We start with an 88-residue minibinder, set against an RNA polymerase sigma factor 70 region 4 type 2 domain-containing protein from Erwiniaceae.

The target sequence, possibly a single domain: MAAVDLNHFSYLNKFFPELTEIQSTHVCMLVFSSLSAEEIAEYRNVTVDTVKDSLVAAQKRLKASNMKLLRGIVVLRVMMSISCFMYGSSLA

The starting binder: SQLEEIGRLLRRAFALLERGEAGRAEAAEVVEEIFSEVARVVGPGDRELRFIRRKYRERRSNLSVVRNNAYYLLIIWAQLLEEARARQ

Folding the sequences together gives this model.
């Protein structure tokens, strides 16, 4: 299977061991870039159904009962992980 | 440095976003500035950044859009910091 063509979202895949690389990319795009499933499909050159199926799978694997909870789980997971890293940075 | 400036702008954007709709317009301008600063670091031809920035410009009157894009830029900034540290 071809690698995902997203530079900045691939950094986040390590924070979602429950998800495939494709699933984590789609859910992070949905949550953090405000793109619709249709726009994600446009950018990635895949069908809308492919994106929607991966988002449903991600929702199930993260045990989110609705999209609002899914977004909250994703934001919390990423922000906690990034905050830990940022406080260890010497650039500040 | 460019990374320190991006961090400062991000802190300002999130502070404005804490004010909700009252801070939205100013936060939207700050987020646009962050897009510009990030583009200088990652390259103005970065396909992902250009696509997302284009959609942002169409939608920045919506508070949630401004907030979500501030998160996106924070993620890129965190990645750039990690890469900078790894090169030491």
């Amino acid at each position: 299977m071809a690698a995902v063509d997203l530079n900045h979202f691939s950094y986040l895949n390590k924070f979602f061991p429950e998800l495939t690389e494709i699933q984590s990319t789609h859910v992070c795009m949905l949550v953090f870039s405000s793109l619709s499933a249709e726009e994600i499909a446009e950018y990635r050159n895949v069908t809308v159904d492919t994106v929607k199926d991966s988002l449903v799978a991600a929702q199930k694997r993260l045990k989110a009962s609705n999209m609002k909870l899914l977004r909250g789980i994703v934001v919390l997971r990423v922000m906690m992980s990034i905050s830990c890293f940022m406080y260890g940075s010497s650039l500040a | 440095s460019q990374l320190e400036e991006i961090g400062r702008l991000l802190r300002r954007a999130f502070a404005l976003l804490e004010r909700g709709e009252a801070g939205r317009a100013e936060a939207a301008e700050v987020v646009e500035e962050i897009f510009s600063e990030v583009a200088r670091v990652v390259g103005p031809g970065d396909r992902e950044l250009r696509f997302i920035r284009r959609k942002y410009r169409e939608r920045r009157s919506n508070l949630s859009v401004v907030r979500n894009n501030a998160y996106y830029l924070l993620i890129i900034w965190a990645q750039l910091l990690e890469e900078a540290r790894a090169r030491q």

The binder leans on its third and fourth helices. On helix 3, E48 and F51 lie against the target's Y43, while K55 and R59 form salt bridges with its E39. Helix 4 covers a greasier surface, with I75 among the target's L12, F32 and V78. All the structures and outcomes here are computed, and none has been checked by experiment.

Each step makes several mutations at once in the best binder so far, which we call the incumbent.

## Step 1

Taken as a whole, the E5R/E48Q/Y71R/Q79K variant may well bind the target more tightly than the starting design. On helix 4, K79 stays against target Y11 and adds a hydrogen bond to target H8. The binder's Q48 and R71 keep their predecessors' partners, and R5 makes no lasting contact. Every mutation makes the binder more positive, but we cannot credit any one. All four carry forward.

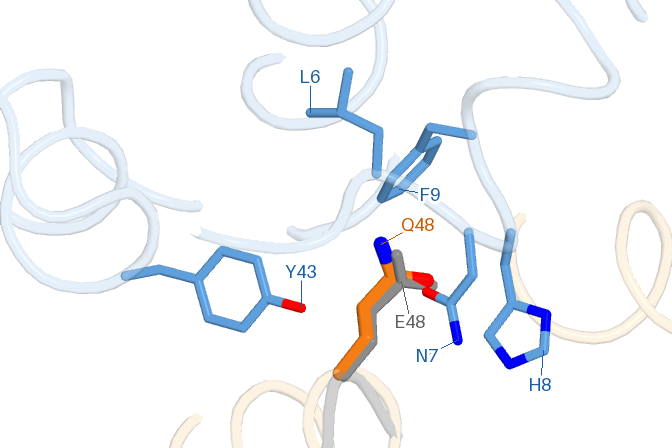
E48Q beside target H8, F9 and Y43, with the old side chain gray, the new one orange and target residues blue. These views use one predicted model apiece and draw its polar contacts as dashes; the text counts only contacts that most of the models share.

## Step 2

If R59N/R71Y/I75F/E82Y were made, binding would probably be badly compromised. Short, neutral N59 gives up arginine's bonds to target S34 and E39, and Y82 drops the polar links to target Y11 and K14. The new rings at 71 and 75 keep the same neighbours, so the polar losses are the more visible suspects. We keep the incumbent.

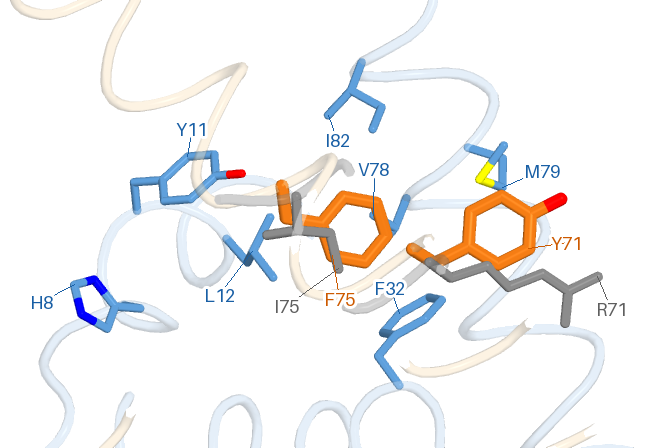
I75F and R71Y among target L12, F32, V78 and M79.

## Step 3

Once I52L/R59V/I75M/E82M is introduced, the predicted interaction weakens sharply. On helix 3, L52 and V59 both let go of the target. On helix 4, M75 keeps target F32 and picks up F9, but leaves L12, V78 and I82. The whole binder shifts and brings helix 1 into contact, apparently a poor exchange. Nothing carries forward.

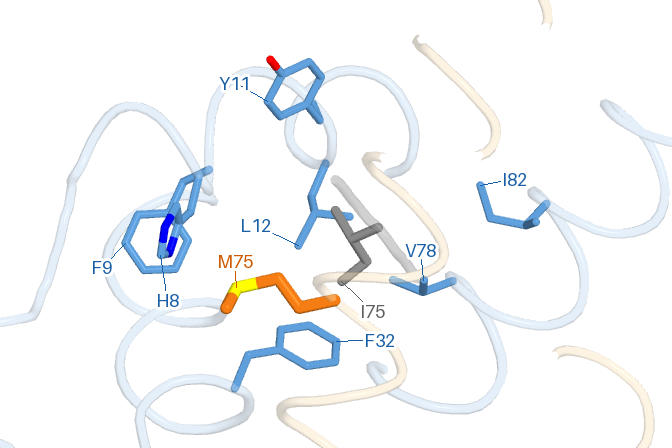
I75M with target F9, L12, F32 and V78.

## Step 4

The R47V/N68Y/I75L/E82Y variant may well bind far less tightly than the incumbent. V47 cannot supply arginine's hydrogen bond to the backbone of target Y43, and bulky Y68 only grazes target S34, where asparagine makes a bond. Y82 again gives up target Y11 and K14. Trading polar contacts for greasier side chains seems costly here, and the incumbent stays.

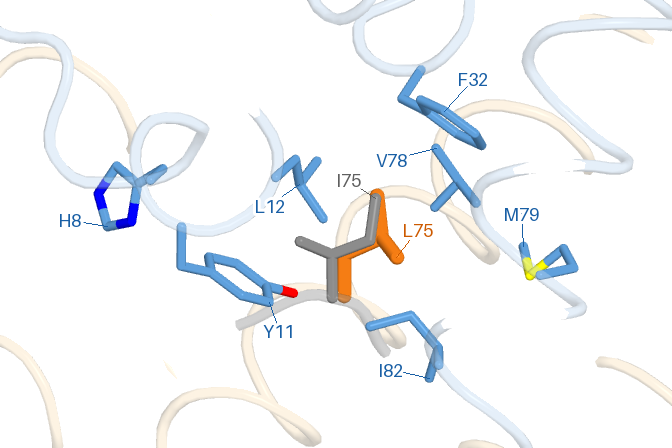
I75L with target Y11, L12, F32, V78 and I82.

## Step 5

With R47F/K55G/N68F/R85M, binding would probably be severely impaired. This variant cannot be placed reliably on the target, so we can only reason from what is removed: the side chains that bond to target Y43, E39 and S34, plus the peripheral R85. Glycine may also loosen the binder's helix 3. We set it aside.

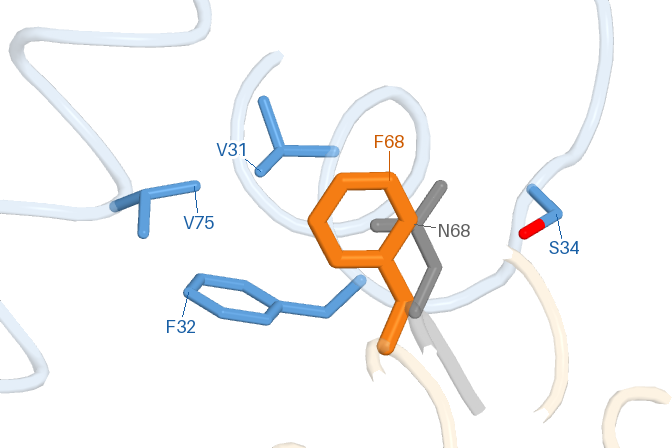
N68F near target V31, F32 and S34.

## Step 6

Once R11A/Q48E/R50A/L74Y is introduced, the modelled interaction strengthens. On helix 4, the larger Y74 spans target M79 and I82, where leucine reaches only M79. E48 hydrogen-bonds to the backbone of target H8 and, through its own backbone, to target Y43. Positions 11 and 50 have no stable contact before or after. Broader hydrophobic coverage is a plausible contributor, though nothing isolates it. This is our new incumbent.

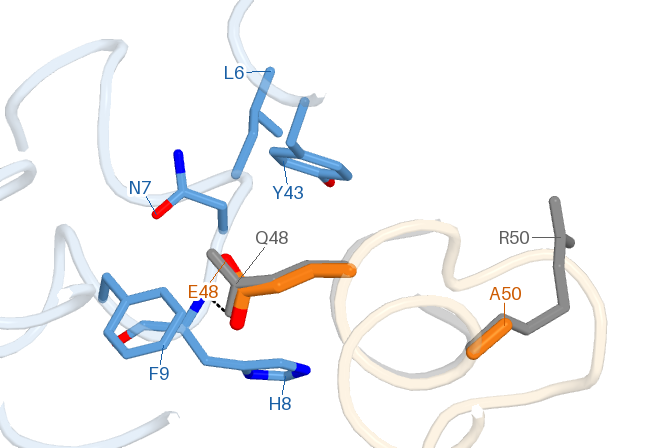
Q48E and R50A with target N7, H8, F9 and Y43.

## Step 7

Taken as a set, V65R/R71W/I75V/I76L may well make binding much weaker. All four lie on helix 4. The smaller V75 holds target Y11 and L12 but loses F32, V78 and I82, suggesting an underfilled hydrophobic patch. W71 loses target V75, while L76 stays on target H8. A new bond from R65 to the backbone of target S34 does not appear to compensate, and the incumbent stands.

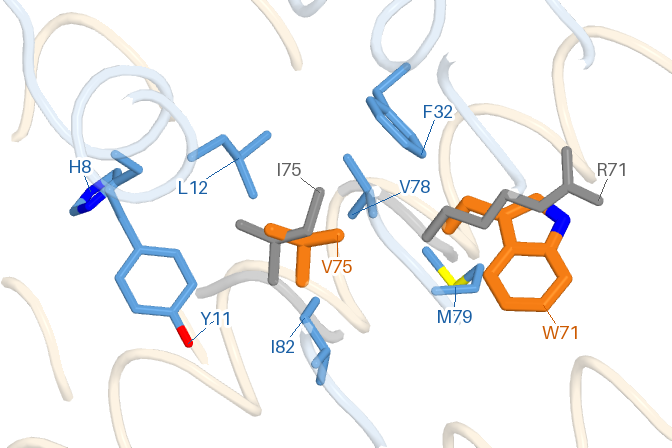
I75V and R71W with target Y11, L12, F32 and M79.

## Step 8

If D46Q/E48N/N69H/R85N were made, binding would probably suffer greatly. In the loop before helix 3, Q46 switches its hydrogen bond from target H8 to D5. The shorter N48 bonds to target H8 and Y43 but leaves N7 and F9. Positions 69 and 85 contribute little contact either way. A disturbed fit around target H8 may be responsible, though these exchanges hardly explain so large a drop. We keep none of them.

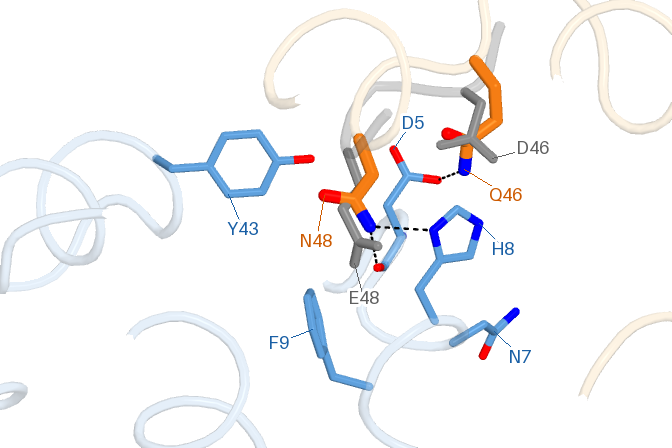
E48N and D46Q beside target D5, H8, F9 and Y43.

## Step 9

Once F14Y/E48F/E82N/R85T is in place, the computed interaction becomes much weaker. F48 reaches target M29, but its ring cannot hydrogen-bond to the backbone of target H8. Neutral N82 loses target Y11 and K14, while positions 14 and 85 remain marginal. The extra packing apparently fails to repay the lost polar contacts, so the incumbent remains.

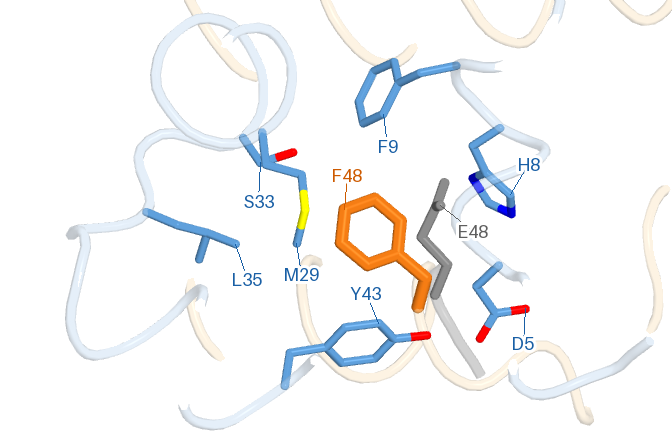
E48F among target H8, F9, M29 and Y43.

## Step 10

The V42T/R47W/N68G/I75L variant may well hold the target far less tightly. G68 has no side chain to bond to target S34, and glycine tends to destabilize helices. L75 keeps most of isoleucine's neighbours but loses target Y11. W47 gains packing against target A3 and Y43, seemingly too little to offset this, and T42 only brushes target H8. The incumbent is unchanged.

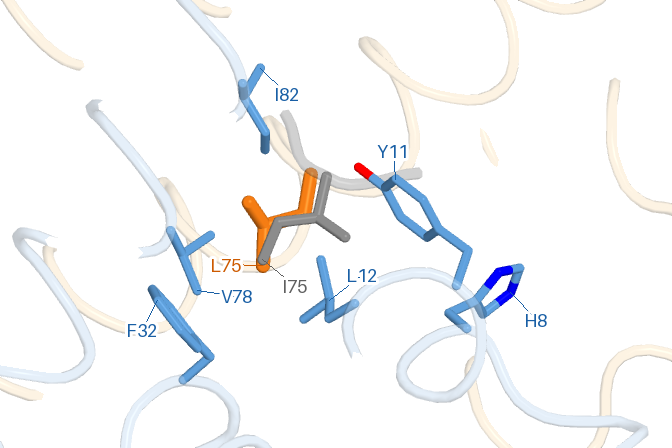
I75L against target Y11, L12, F32 and V78.

## Step 11

If R59K/N69H/Y74F/I76V were made, binding would probably be about the same. K59 reproduces arginine's bonds to target S34 and E39, F74 still covers target M79 and I82, and V76 still meets target H8. H69 adds a bond to the backbone of target S33. This suggests that the hydroxyl at 74 is dispensable and that lysine can serve at 59 in this setting. Without a gain, we keep the incumbent.

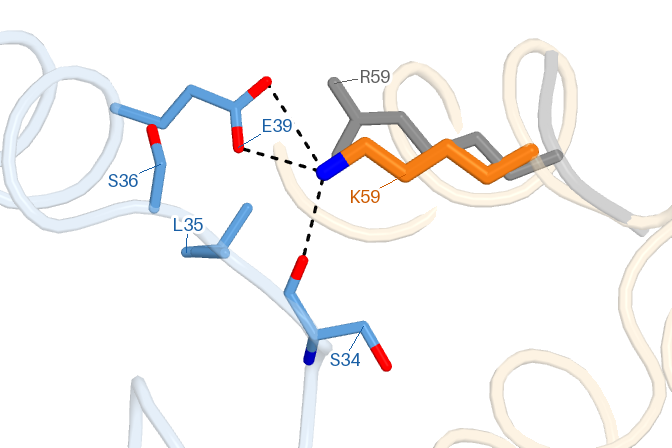
R59K beside target S34, L35 and E39.

## Step 12

Once E29R/E48Q/I52T/R54E is introduced, the interaction is predicted to strengthen. Q48, whose amide can both donate and accept hydrogen bonds, now bonds to the side chain of target H8 as well as its backbone. The smaller, polar T52 keeps target S33 but releases F9 and L35. Positions 29 and 54 stay off the interface. The fit at target H8 may help, although K79 loses its bond there. All four mutations join the incumbent.

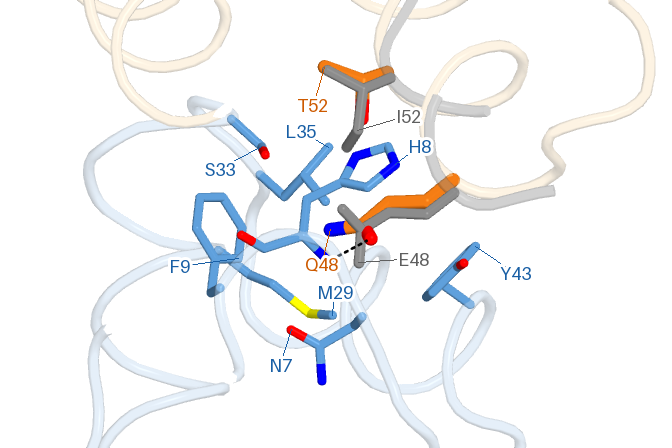
E48Q and I52T with target H8, F9, S33, L35 and Y43.

## Step 13

Taken together, R47K/L49Y/F51R/R59K may well loosen binding a great deal. All four sit on helix 3. R51 gains a salt bridge to target E39 but abandons phenylalanine's seat on target L35, E42 and Y43. K47 scarcely reaches the target, Y49 has no lasting partner, and this time neither does K59. With Q48 also leaving target H8, the helix seems poorly seated. We return to the incumbent.

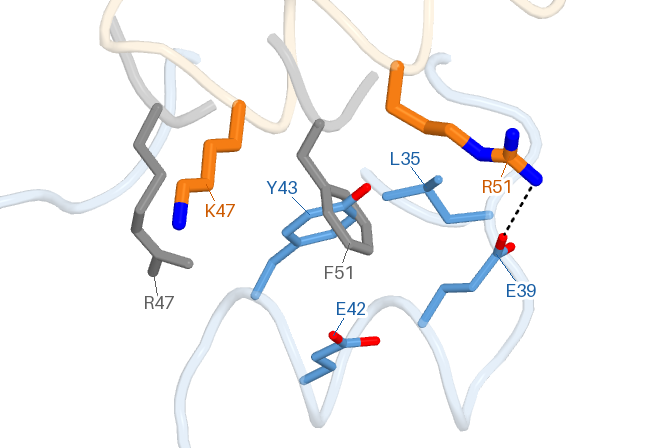
F51R and R47K with target L35, E39, E42 and Y43.

## Step 14

With D46L/R59E/R71Q/Y74K, binding would probably be heavily compromised. There is no trustworthy arrangement to inspect, so the reasons are guesses from chemistry. E59 would face the like charge of target E39, K74 would bring a charge to hydrophobic target M79 and I82, and L46 could not make aspartate's bond to target H8. None is retained.

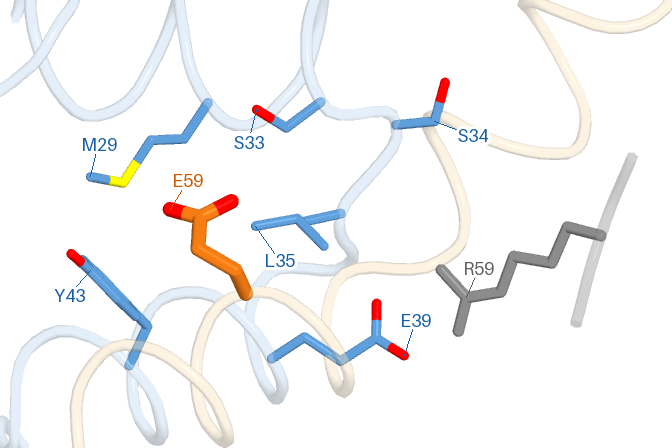
R59E, overlaid on the incumbent's pose, near target S34, L35 and E39.

## Step 15

Once T52L/R59Y/R71F/E82W is introduced, the expected interaction weakens drastically. Again the binder's placement is uncertain. We have swapped polar side chains for hydrophobic or aromatic ones, and Y59 cannot form the salt bridge to target E39. That may matter, but we have no new contacts to confirm it. The incumbent holds.

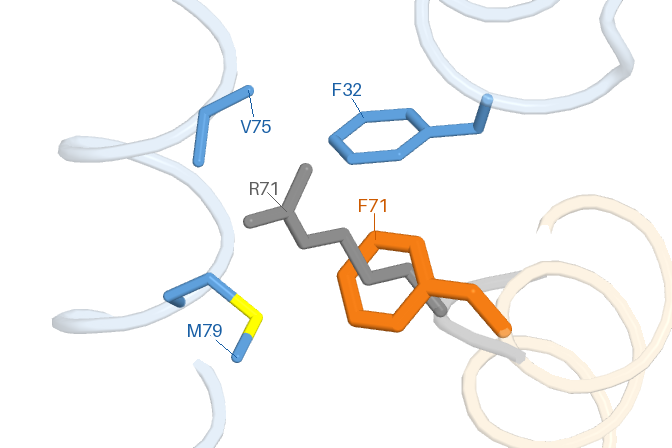
R71F near target F32, V75 and M79.

## Step 16

The D46H/Q48S/R59K/Y74I variant may well bind much less tightly than the incumbent. H46 leaves target H8 for V4. The short S48 still bonds to the side chain of target H8 but misses its backbone, and I74 loses target M79 while only skimming I82. K59 preserves arginine's bonds, so suspicion falls mainly on the other three. We discard the set.

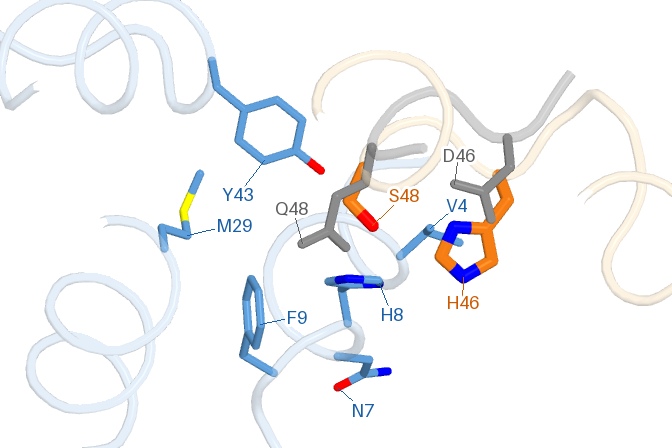
Q48S and D46H with target V4, H8 and Y43.

## Step 17

If F51Q/R59N/N68L/K79R were made, binding would probably fall steeply. Q51 and N59 both disengage, costing helix 3 much of its grip. L68 rests on target F32 and S34 but lacks the amide that bonds to target V31 and S34. R79, like lysine, lies against target Y11 and looks the least disruptive. The incumbent stays.

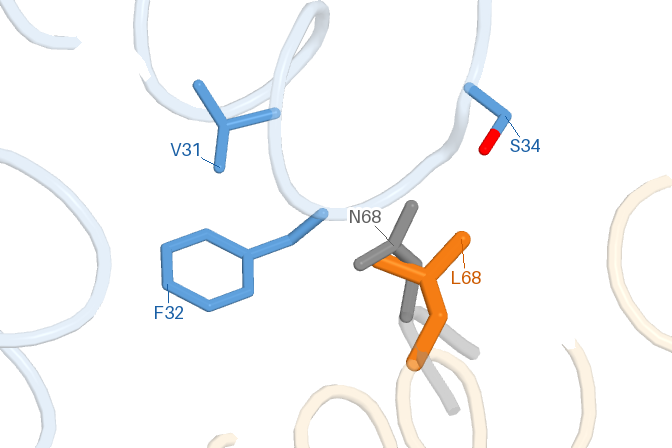
N68L beside target V31, F32 and S34.

## Step 18

Once Q48E/K55R/R71Q/K79F is in place, the modelled interaction weakens greatly. E48 keeps its bond to the backbone of target H8 but loses the one to its side chain, and Q71 falls short of target V75. R55 gains a salt bridge to target E39, and F79 stays on target Y11. These modest changes explain the drop poorly, and since Q48E is also part of the gain in step 6, we should not blame it alone. Nothing is kept.

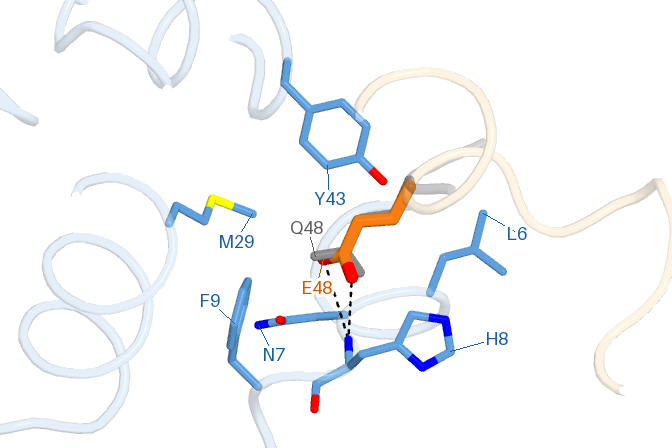
Q48E among target N7, H8, F9 and Y43.

## Step 19

Taken as a whole, D46H/F51M/I75F/I76V may well leave the binder far weaker than the incumbent. No dependable bound structure emerges. F75 might crowd the patch around target L12 and F32, while H46 and M51 alter side chains that engage target H8 and Y43. I76V appears tolerable in step 11, making it a less likely cause. This set is dropped too.

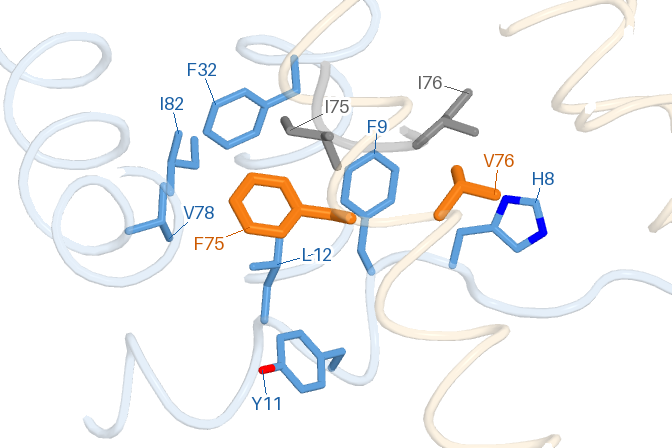
I75F and I76V with target H8, Y11, L12, F32 and V78.

## The resulting design

The best design overall is the incumbent from step 12: SQLERIGRLLARAFALLERGEAGRAEAARVVEEIFSEVARVVGPGDRQLAFTREKYRERRSNLSVVRNNARYLYIIWAKLLEEARARQ

It carries E5R/R11A/E29R/E48Q/R50A/I52T/R54E/Y71R/L74Y/Q79K. It is predicted to bind far better than the start, and its interface is modelled with confidence.

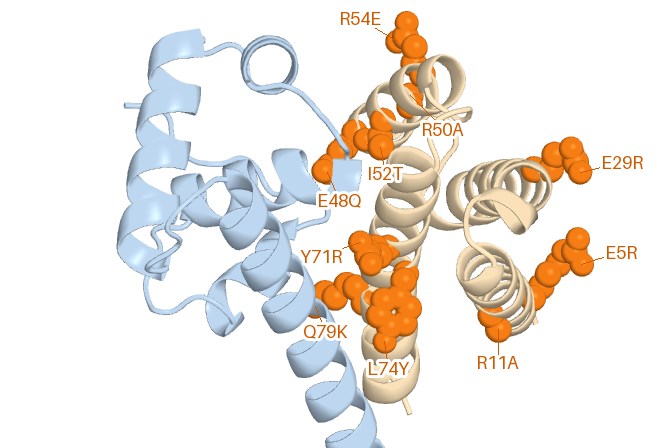
The final complex, with the target pale blue, the binder pale orange and the side chains that differ from the start as orange spheres.

So what does this target want? Our mutations come in groups, so each preference is an inference. Around binder helix 3, the predictions favor aspartate at 46 and glutamine or glutamate at 48, hydrogen-bonding to target H8. They favor R47 and the F51 ring against target Y43, and a long positive side chain at 59 to reach target S34 and E39, which arginine does more consistently than lysine.

On helix 4, they favor asparagine at 68 for bonding to target S34, arginine at 71 lying along target F32, V75 and M79, and an aromatic ring at 74 over target M79 and I82. Isoleucine at 75 fills the central hydrophobic patch, and every set that replaces it fares much worse. The same penalty accompanies replacing binder E82, although its polar contacts are absent from the final model.

The predictions argue against reshaping position 75, neutralizing or reversing the charge at 59, and replacing the hydrogen-bonding groups at 46, 48 and 68 with greasy ones. They favor a binder that fits the hydrophobic surface closely and keeps the polar contacts around it.